The target is the UPF0145 protein YjfJ, with this sequence: MEEILIVTTNEVAGYRITEVYGEVFGLTTRSRNLFSSAGQQMKTVVGGEINGYTKLQHETRETSIDRMREEAKAKGANAIVAMRFDSSTFQNIDSVAAYGTAVKIEKI
The starting design, a small helical binder, reads: RRRFRRAFKIIRKFLKKLSEKGADDADSVKDFAAEFAREFAAENGNHDDDLADFINALRSDDDLDFDDIATLLFRWLFRALAKLDQ

Predicted complex (target, then binder):
Amino acid sequence: MEEILIVTTNEVAGYRITEVYGEVFGLTTRSRNLFSSAGQQMKTVVGGEINGYTKLQHETRETSIDRMREEAKAKGANAIVAMRFDSSTFQNIDSVAAYGTAVKIEKI
Amino acid sequence: RRRFRRAFKIIRKFLKKLSEKGADDADSVKDFAAEFAREFAAENGNHDDDLADFINALRSDDDLDFDDIATLLFRWLFRALAKLDQ
């Protein structure tokens, strides 16, 4: 399946923007022992893929990007421009937002 | 954009206040999120159907985790801020 191209710039060199679908985001908030919703608790506190804090941080950022991609893909976009990250940490709560503008591009 | 930063700042307030309250079950987090959204709407004069839809979404799904609740709150906040910017 074709990847959504993501850039931090407002434009993609060699391409023109033919359609703007609006802003998309992916937010991931992870917690250790925040609450005990059984199936969902296991997803957010201790997942089978967690191998350490550094790996958890990388996975949280990548999950946020993937969620942003899925929103852009659902709108019919093939690219995201002006992508930014924002993050927040309080005790055992980590939140990462990836956001940008979903667009359609075509080669000039 | 500037609106995303404002929305995320407000989410940081929510997360900070939730952390100060302590870890609770999913129902307690949903109740706190609903109260937070109602207070935000009242303080900013924001009265619309989006708030009711948000609260209904929280209450109608028993399988929401914390990540889901935070995402729903953020989507509501983003739309609420867009209306205030008019």
């Amino acid at each position: 399946m074709e990847e959504i191209l993501i850039v931090t710039t407002n434009e993609v060199a060699g391409y023109r923007i033919t359609e703007v679908y609006g802003e998309v985001f992916g937010l991931t908030t992870r917690s250790r022992n925040l609450f005990s919703s059984a199936g969902q608790q296991m997803k957010t506190v201790v997942g089978g893929e967690i191998n350490g804090y550094t790996k958890l941080q990388h996975e949280t950022r990548e999950t946020s990007i993937d969620r942003m991609r899925e929103e852009a893909k659902a709108k019919g976009a093939n690219a995201i421009v002006a992508m930014r990250f924002d993050s927040s940490t309080f005790q055992n709560i980590d939140s990462v937002a990836a956001y940008g503008t979903a667009v359609k591009i075509e080669k000039i | 954009r500037r609106r995303f930063r404002r929305a995320f700042k407000i989410i940081r307030k929510f997360l900070k206040k939730l952390s100060e309250k302590g870890a609770d079950d999913a129902d307690s987090v949903k109740d706190f999120a609903a109260e937070f959204a109602r207070e935000f709407a009242a303080e900013n004069g924001n009265h619309d159907d989006d708030l009711a839809d948000f609260i209904n979404a929280l209450r109608s799904d028993d399988d929401l985790d914390f990540d889901d609740i935070a995402t729903l709150l953020f989507r509501w906040l983003f739309r609420a801020l867009a209306k205030l910017d008019q």
Every structure and every binding effect described here is inferred by computation, not observed in an experiment.

The starting design is the first running best. What happens when its mutant carries R12W + A23L + R75Y, touching helix 1, a loop and helix 4? It ranks worse, so the starting design stays. Before the change, the binder's Arg12 lies against the target's Ser88 and Phe90, Ala23 just reaches Leu34, and Arg75 rests on Phe25 while forming a salt bridge with Glu71. The mutant has no reliable modelled placement, so its new contacts can't be read. One likely factor is that tyrosine, being uncharged, cannot keep the salt bridge to Glu71, though the three replacements are not separated.

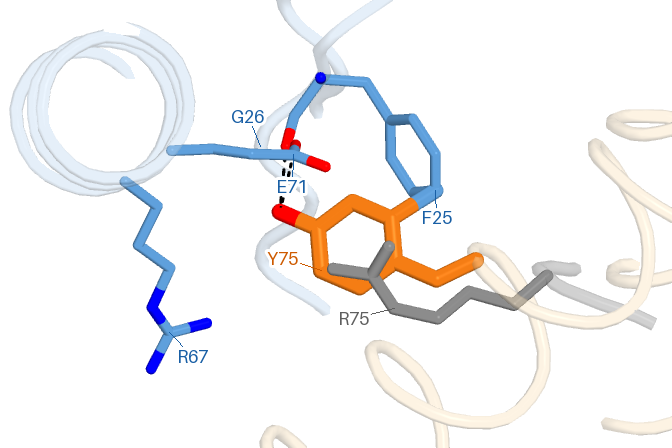
Close-up of R75Y, with the old side chain in gray, the new one in orange and the target's Phe25, Gly26, Arg67 and Glu71 in blue. Here and below, any dashes link polar atoms that lie close in one sampled model; only those that persist from model to model count as bonds in the text.

Now take L15E + D24M + T71V, again on the starting design. Does the mutant gain or lose? Predicted affinity falls, and the running best is unchanged. In helix 1, the binder's Leu15 packs against the target's Thr29 and Ile93; in helix 4, Thr71 touches Phe25; Asp24, in a loop, only grazes Leu34 and Phe35. The mutant's pose is too uncertain to show what replaces these contacts. Putting a charged glutamate where leucine met Ile93 probably costs something, but the other two replacements may share the blame.

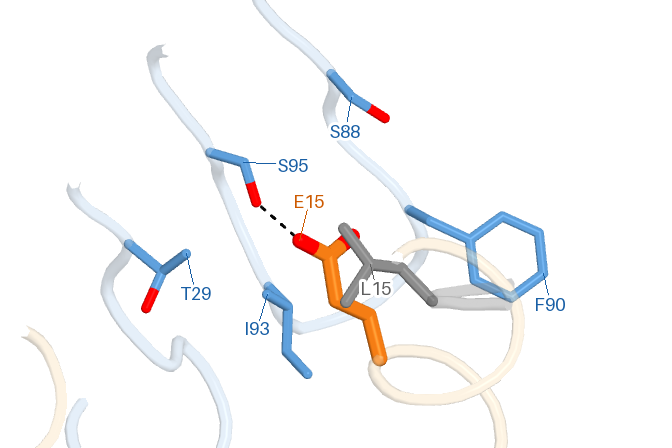
Close-up of L15E, with the target's Thr29, Ser88, Phe90, Ile93 and Ser95.

What does F4M + T71R + F78V do, with one replacement in helix 1 and two in helix 4? The mutant is predicted to boost binding, and it becomes the running best. The binder's Met4 keeps all of Phe4's partners on the target: Glu23, Phe25 and Tyr99. Arg71 gives up Phe25 and settles against Arg67, a neighbor of like charge, while Val78 loses the contact Phe78 had with Glu23. These contacts don't explain the gain, and nothing shows which replacement brings it.

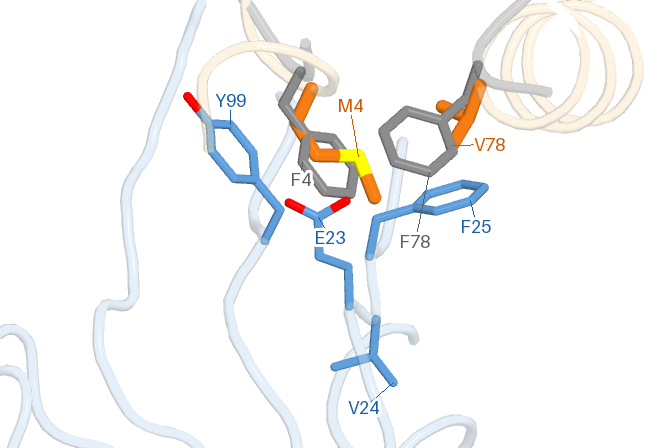
Close-up of F4M and F78V, with the target's Glu23, Val24, Phe25 and Tyr99.

On this new running best, how does R3Y + R5M + F8H fare, all in helix 1? It ranks worse and is not carried forward. The binder's Phe8 had covered Leu27, Asp86, Ser87, Ser88, Ser95 and Ala97 of the target. His8 hydrogen-bonds to Asp86 and Ser95 but no longer packs on Leu27 or Ser88. Tyr3 loses Arg3's salt bridge with Glu23, and Met5 touches Asp86 and Tyr99 as lightly as Arg5 did. The more polar histidine may serve Leu27 less well than phenylalanine, but Tyr3 could matter too.

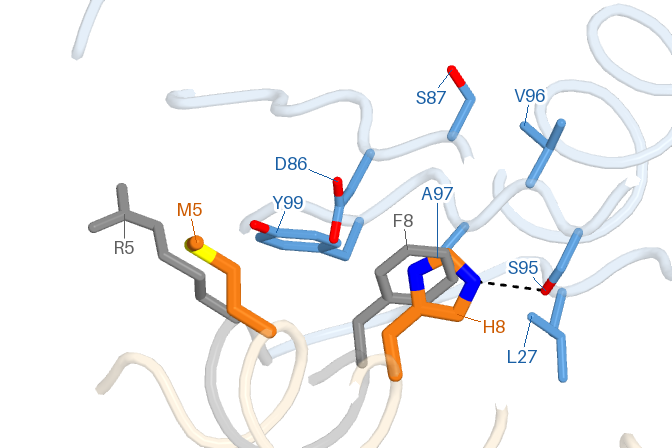
Close-up of F8H and R5M, with the target's Leu27, Asp86, Ser87, Ser95, Val96, Ala97 and Tyr99.

Would V29F + D67K + R71F suit the target? The mutant ranks far worse, and the running best holds. In helix 4, the binder's Asp67 packs on Thr28 and Thr29, hydrogen-bonds to the backbone of Thr29 and forms salt bridges with the target's Arg30 and Arg67. Val29, in helix 2, lies on Phe35, and Arg71 on Arg67. No trustworthy pose emerges for the mutant. Lysine reverses the charge facing two target arginines, so repulsion is a plausible cause, with the other replacements also in play.

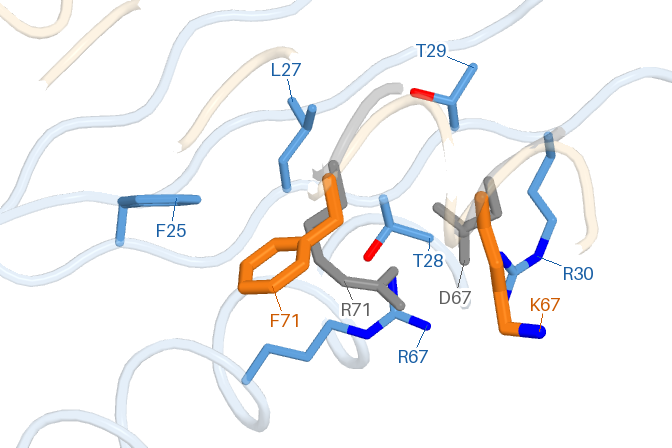
Close-up of D67K and R71F, the mutant laid onto the earlier design's pose, with the target's Phe25, Leu27, Thr28, Thr29, Arg30 and Arg67.

What if D67K comes instead with R3Q + D65T? Binding is again predicted to diminish, and by a large margin; the running best stays. Besides the Asp67 contacts just described, the mutant alters Arg3, which pairs with the target's Glu23, and the loop residue Asp65, which touches Ser37. The new arrangement can't be placed with confidence. The same charge clash at position 67 probably contributes, although neither mutant tests D67K alone.

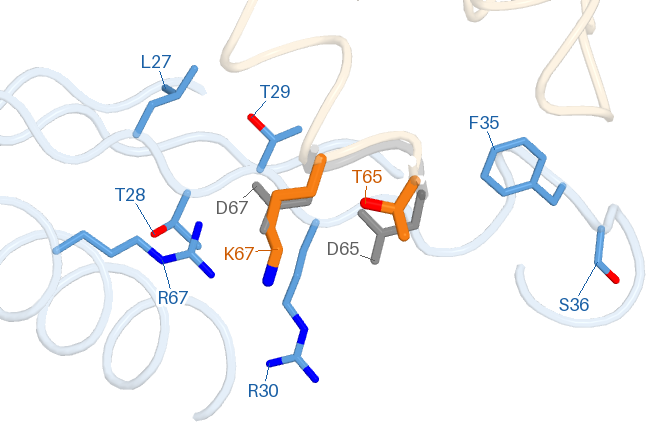
Close-up of D67K and D65T, with the target's Leu27, Thr28, Thr29, Arg30, Phe35, Ser36 and Arg67.

Consider L15N + K16L + D65L. Is the modelled interface better for it? It deteriorates, and the running best is kept. The binder's Asn15 still meets Ile93 and gains a hydrogen bond to the target's Ser95, but it loses Leu15's packing on Thr29 and Phe90. Leu16 stays on Phe90 as Lys16 did, while Leu65 swaps Ser37 for a light touch on Phe35. Arg3, though unedited, loses its salt bridge with Glu23. Asparagine's smaller greasy surface may be part of the cost.

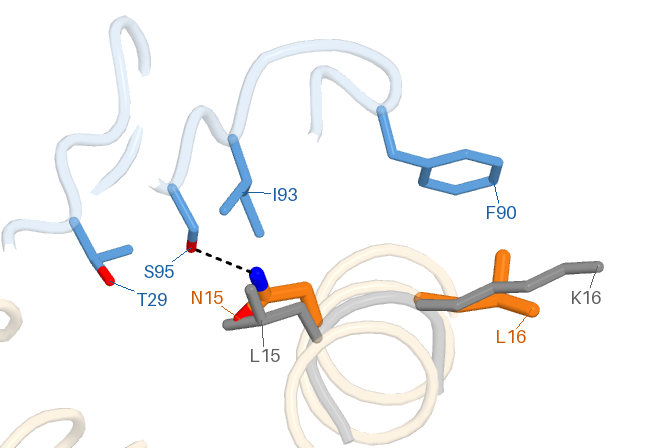
Close-up of L15N and K16L, with the target's Thr29, Phe90, Ile93 and Ser95.

How does the running best respond to R5A + R71M + R75D? Predicted affinity falls sharply, and nothing is carried forward. The binder's Arg75 had packed on Phe25 and paired with the target's Glu71; Arg71 had rested on Arg67, and Arg5 had brushed Asp86 and Tyr99. The mutant's own contacts are unresolved. Aspartate at position 75 would put a negative charge near Glu71, a likely source of repulsion, but the other two changes can't be excluded.

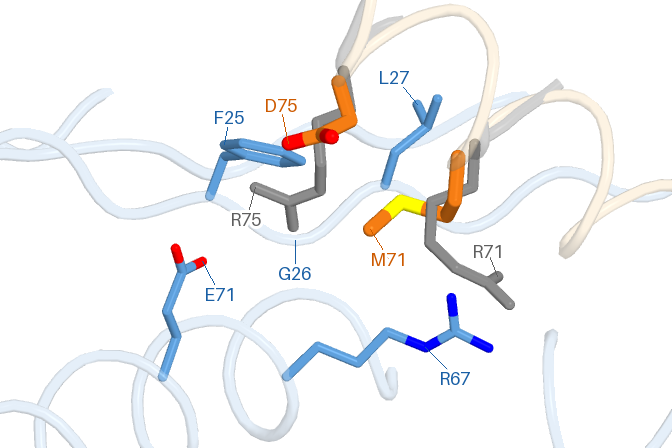
Close-up of R71M and R75D, with the target's Phe25, Gly26, Leu27, Arg67 and Glu71.

And R5M + K16R + R75H? This mutant ranks worse too, so the running best remains. His75 keeps the binder's contact with Phe25 but loses the salt bridge to the target's Glu71. Met5 and Arg16 reproduce the contacts of the residues they replace. Elsewhere, Arg3 loses its salt bridge with Glu23, and Asp67 its packing on Thr29. The missing charge pairs offer a reasonable, though unproven, explanation.

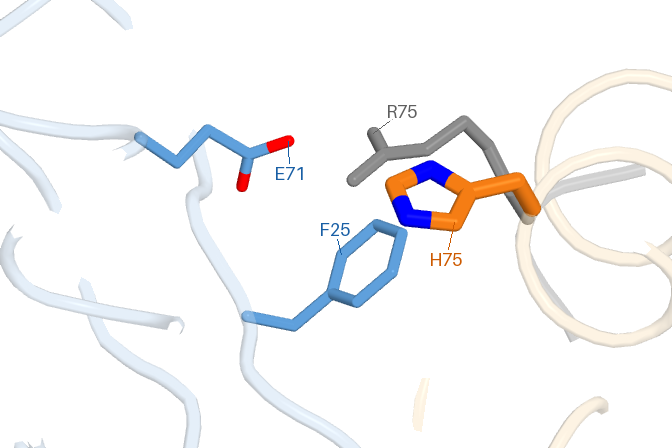
Close-up of R75H, with the target's Phe25 and Glu71.

What follows from F8T + K16L + I69M? The replacements are expected to hurt, and the running best stands. Thr8 hydrogen-bonds to the target's Asp86 and packs on Asp86 and Tyr99, but abandons Leu27, Ser87, Ser88, Ser95 and Ala97. Leu16 holds Phe90 more loosely than Lys16 did, and in helix 4 Met69 loses Ile69's slight contact with Phe35. Threonine is probably too small to cover what phenylalanine covered.

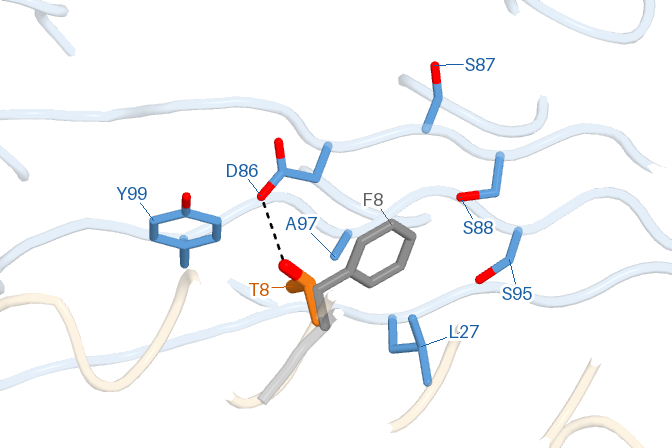
Close-up of F8T, with the target's Leu27, Asp86, Ser87, Ser88, Ser95, Ala97 and Tyr99.

Does R1D + A26G move the running best in either direction? Hardly: the two rank about the same, and the running best is retained. Asp1, in the loop before helix 1, keeps the hydrogen bond from the binder's backbone to the target's Glu23. Gly26, in helix 2, loses Ala26's packing on Phe35, as expected for a residue without a side chain. Leu15 also leaves Phe90, and Asp67 stops packing on Thr29. Why these losses cost so little is not clear from the contacts.

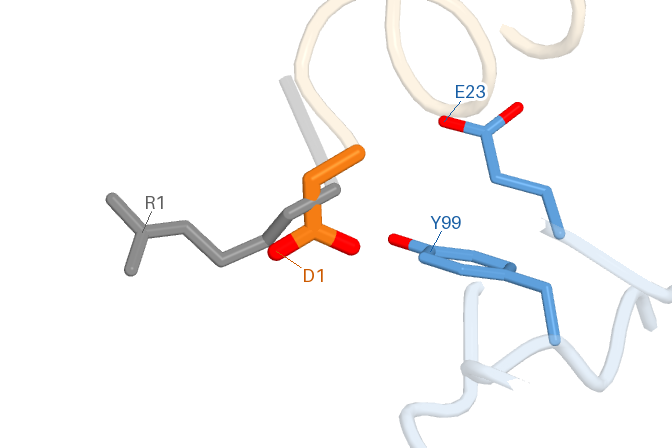
Close-up of R1D, with the target's Glu23 and Tyr99.

Where does R5L + D25T + F74E lead? To a worse ranking, with the running best unchanged. In helix 4, the binder's Phe74 had packed on Phe25 and Leu27; Glu74 keeps only Leu27. Leu5 now packs on the target's Phe25 and Tyr99, and Thr25 touches Phe35 as faintly as Asp25 did. Phe8 gains Phe25 and Phe66 gains Arg30, yet Arg1 and Arg3 both lose their bonds to Glu23, and Met4 leaves Tyr99. A charged side chain is probably a poor match for the greasy patch under position 74.

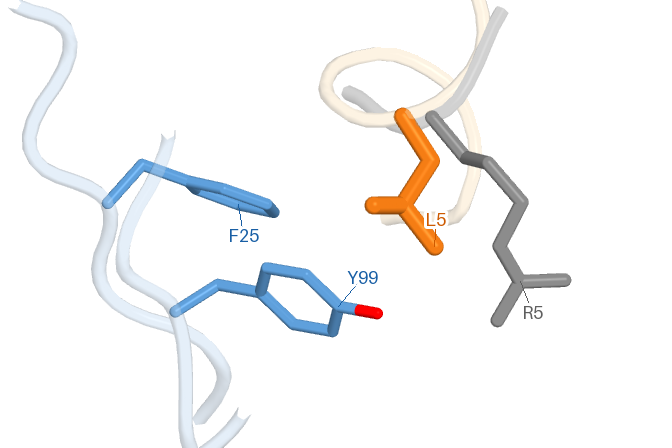
Close-up of R5L, the old binder laid onto the new pose, with the target's Phe25 and Tyr99.

What does R1S + A26I do at the same two positions as R1D + A26G? The mutant ranks far better and becomes the running best. Ser1 keeps the backbone hydrogen bond to the target's Glu23, and Ile26 stays packed on Phe35. Leu15 loses Phe90. Isoleucine's larger greasy side chain may cover Phe35 more fully than alanine's, but the two replacements arrive together, and the contacts alone don't account for so large a gain.

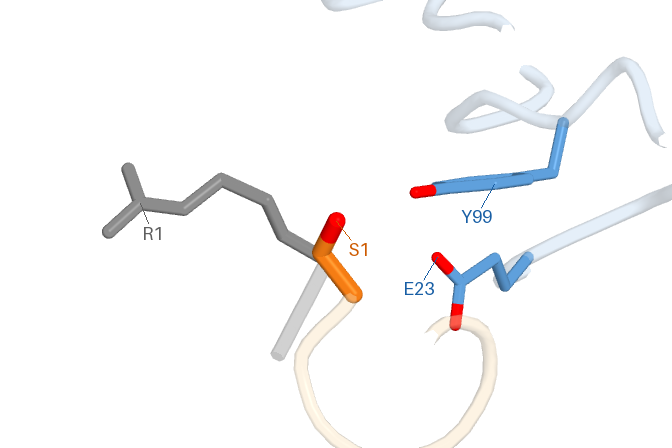
Close-up of R1S, with the target's Glu23 and Tyr99.

Starting from that design, is R5G + K16R + F74V a help or a hindrance? It is expected to hurt badly, and the running best stays. The binder's Val74 holds on to Phe25 but loses Leu27, and Gly5 barely meets Tyr99. Arg16 still sits on Phe90. Phe8 shifts, gaining Phe25 and Tyr99 while losing Leu27, Ser87 and Ser88, and Arg12 gains a salt bridge with the target's Asp86. Valine's smaller size could explain the lost contact at position 74, but not necessarily the whole drop.

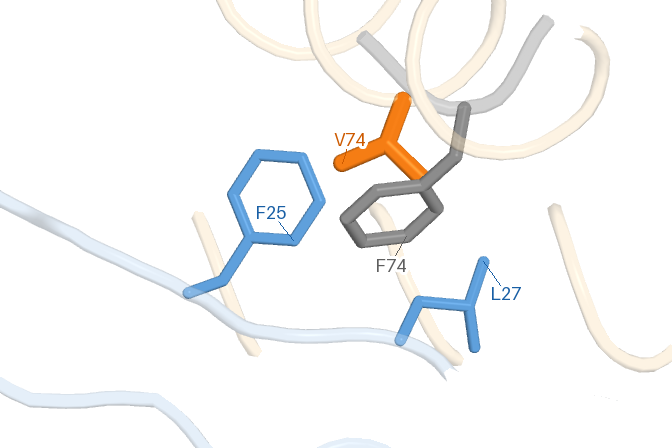
Close-up of F74V, with the target's Phe25 and Leu27.

What about three replacements along helix 1, R3H + I11F + R12K? The modelled interface improves, and this mutant becomes the running best. His3 hydrogen-bonds to the target's Glu23, where Arg3 had no lasting contact in the preceding design. Phe11 packs on Leu27, whereas Ile11 only skimmed Ser95. Lys12 stays on Ser88, as Arg12 did. In exchange, Leu15 and Asp67 stop packing on Thr29. Phenylalanine's larger greasy surface plausibly helps at Leu27, but the gain belongs to the set.

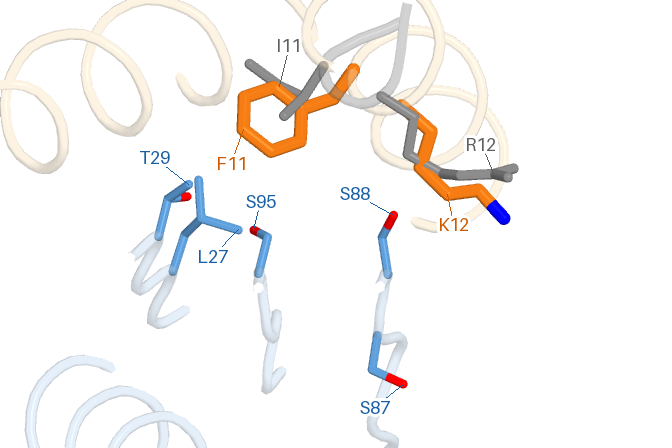
Close-up of R12K and I11F, with the target's Leu27, Thr29, Ser87, Ser88 and Ser95.

Can the running best take K16Q + S19V? It can, with little effect: the mutant ranks about the same, and the running best is kept. Gln16 packs on the target's Phe90 just as Lys16 did. Val19 also keeps Phe90 but gives up Ser19's hydrogen bond to Gln91, since its side chain cannot form one. That loss appears to be cheap, or offset by something the contacts don't reveal.

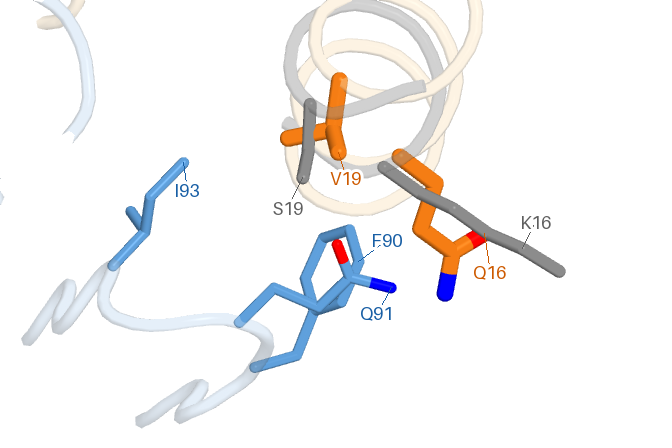
Close-up of S19V and K16Q, with the target's Phe90, Gln91 and Ile93.

What becomes of helix 1 with F8D + F11I + K12L? Predicted affinity drops steeply, leaving the running best in place. The binder's Phe8 had spanned Leu27, Asp86, Ser87, Ser88, Ser95 and Ala97 of the target, Phe11 had packed on Leu27, and Lys12 on Ser88. None of the new side chains can be located with confidence. Aspartate would bring a negative charge close to the target's Asp86 and lose phenylalanine's greasy bulk, a probable but not isolated cause.

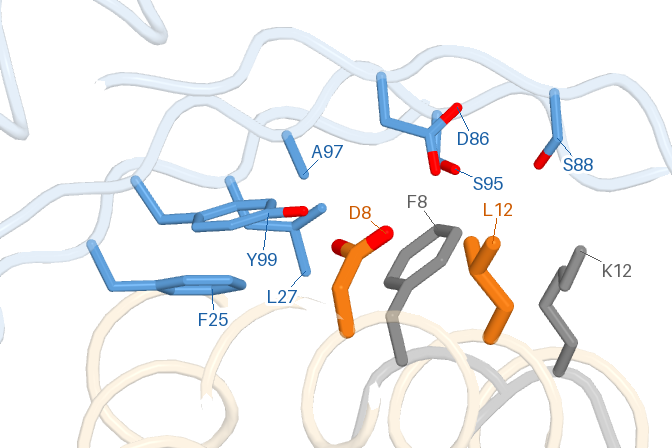
Close-up of F8D and K12L, with the target's Phe25, Leu27, Asp86, Ser88, Ser95, Ala97 and Tyr99.

Finally, how does F11Y + D67Q + A70T compare with the running best? It ranks worse and is set aside. Tyr11 keeps Leu27 and adds a hydrogen bond to the target's Thr29. Gln67 still hydrogen-bonds to the backbone of Thr29 and to Arg67, but loses its packing on Thr28 and the salt bridges to Arg30 and Arg67. Thr70 trades Ala70's packing on Thr29 for a faint touch on Leu27. Leu15 regains Thr29 but loses Ile93, and Ile26 leaves Phe35. Glutamine has no charge to offer the two arginines, which may be the main cost.

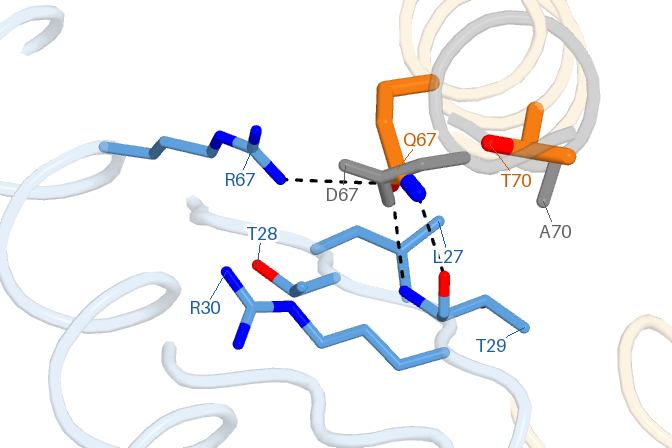
Close-up of D67Q and A70T, with the target's Leu27, Thr28, Thr29, Arg30 and Arg67.

The best design overall is therefore the R3H + I11F + R12K mutant, which also carries F4M, T71R, F78V, R1S and A26I from earlier rounds. It ranks far better than the starting design, and its sequence is: SRHMRRAFKIFKKFLKKLSEKGADDIDSVKDFAAEFAREFAAENGNHDDDLADFINALRSDDDLDFDDIARLLFRWLVRALAKLDQ

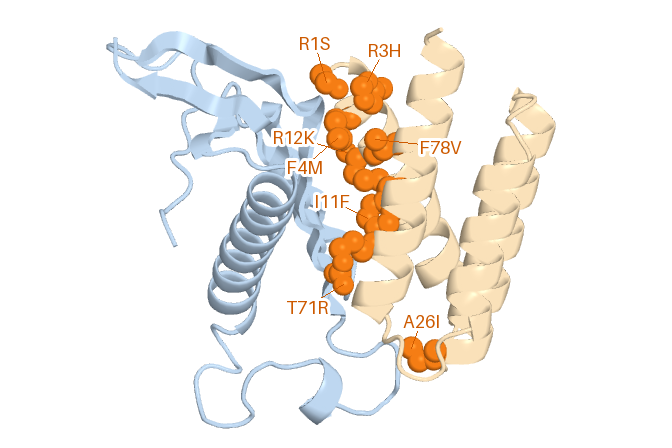
The whole final complex, with the target in pale blue, the binder in pale orange and the side chains that differ from the start as orange spheres.

What does this target want from a binder? The predictions favor a greasy helix 1 against the target's strands. Position 8 carries the broadest contact and favors phenylalanine: histidine, threonine and aspartate all appear in mutants that rank worse. Leucine at 15 looks preferable to glutamate or asparagine, and phenylalanine at 11 comes with a gain, while mutants changing it to isoleucine or tyrosine lose ground. In helix 4, phenylalanine at 74 covers Phe25 and Leu27 better than glutamate or valine does.

Charge matters at the edges. Position 67 favors aspartate, facing the target's Arg30 and Arg67; lysine appears in two mutants that rank far worse, and neutral glutamine in one that ranks worse. Position 75 favors arginine, which pairs with Glu71; tyrosine, histidine and aspartate all come with losses. Near Glu23, a serine at 1 and a histidine at 3 are part of the best design.

Other positions are less settled. Isoleucine at 26, against Phe35, arrives with a large gain shared with R1S. Position 16 seems tolerant, since glutamine there changes little, and arginine at 71 does well despite lying near the target's Arg67. Above all, the predictions advise against placing negative charge beside Asp86 or Glu71, positive charge beside Arg30 and Arg67, or small or polar side chains where Phe8 and Phe74 sit. Because every mutant combines replacements, each of these preferences is a strong hint at most, and single replacements would be the way to test them.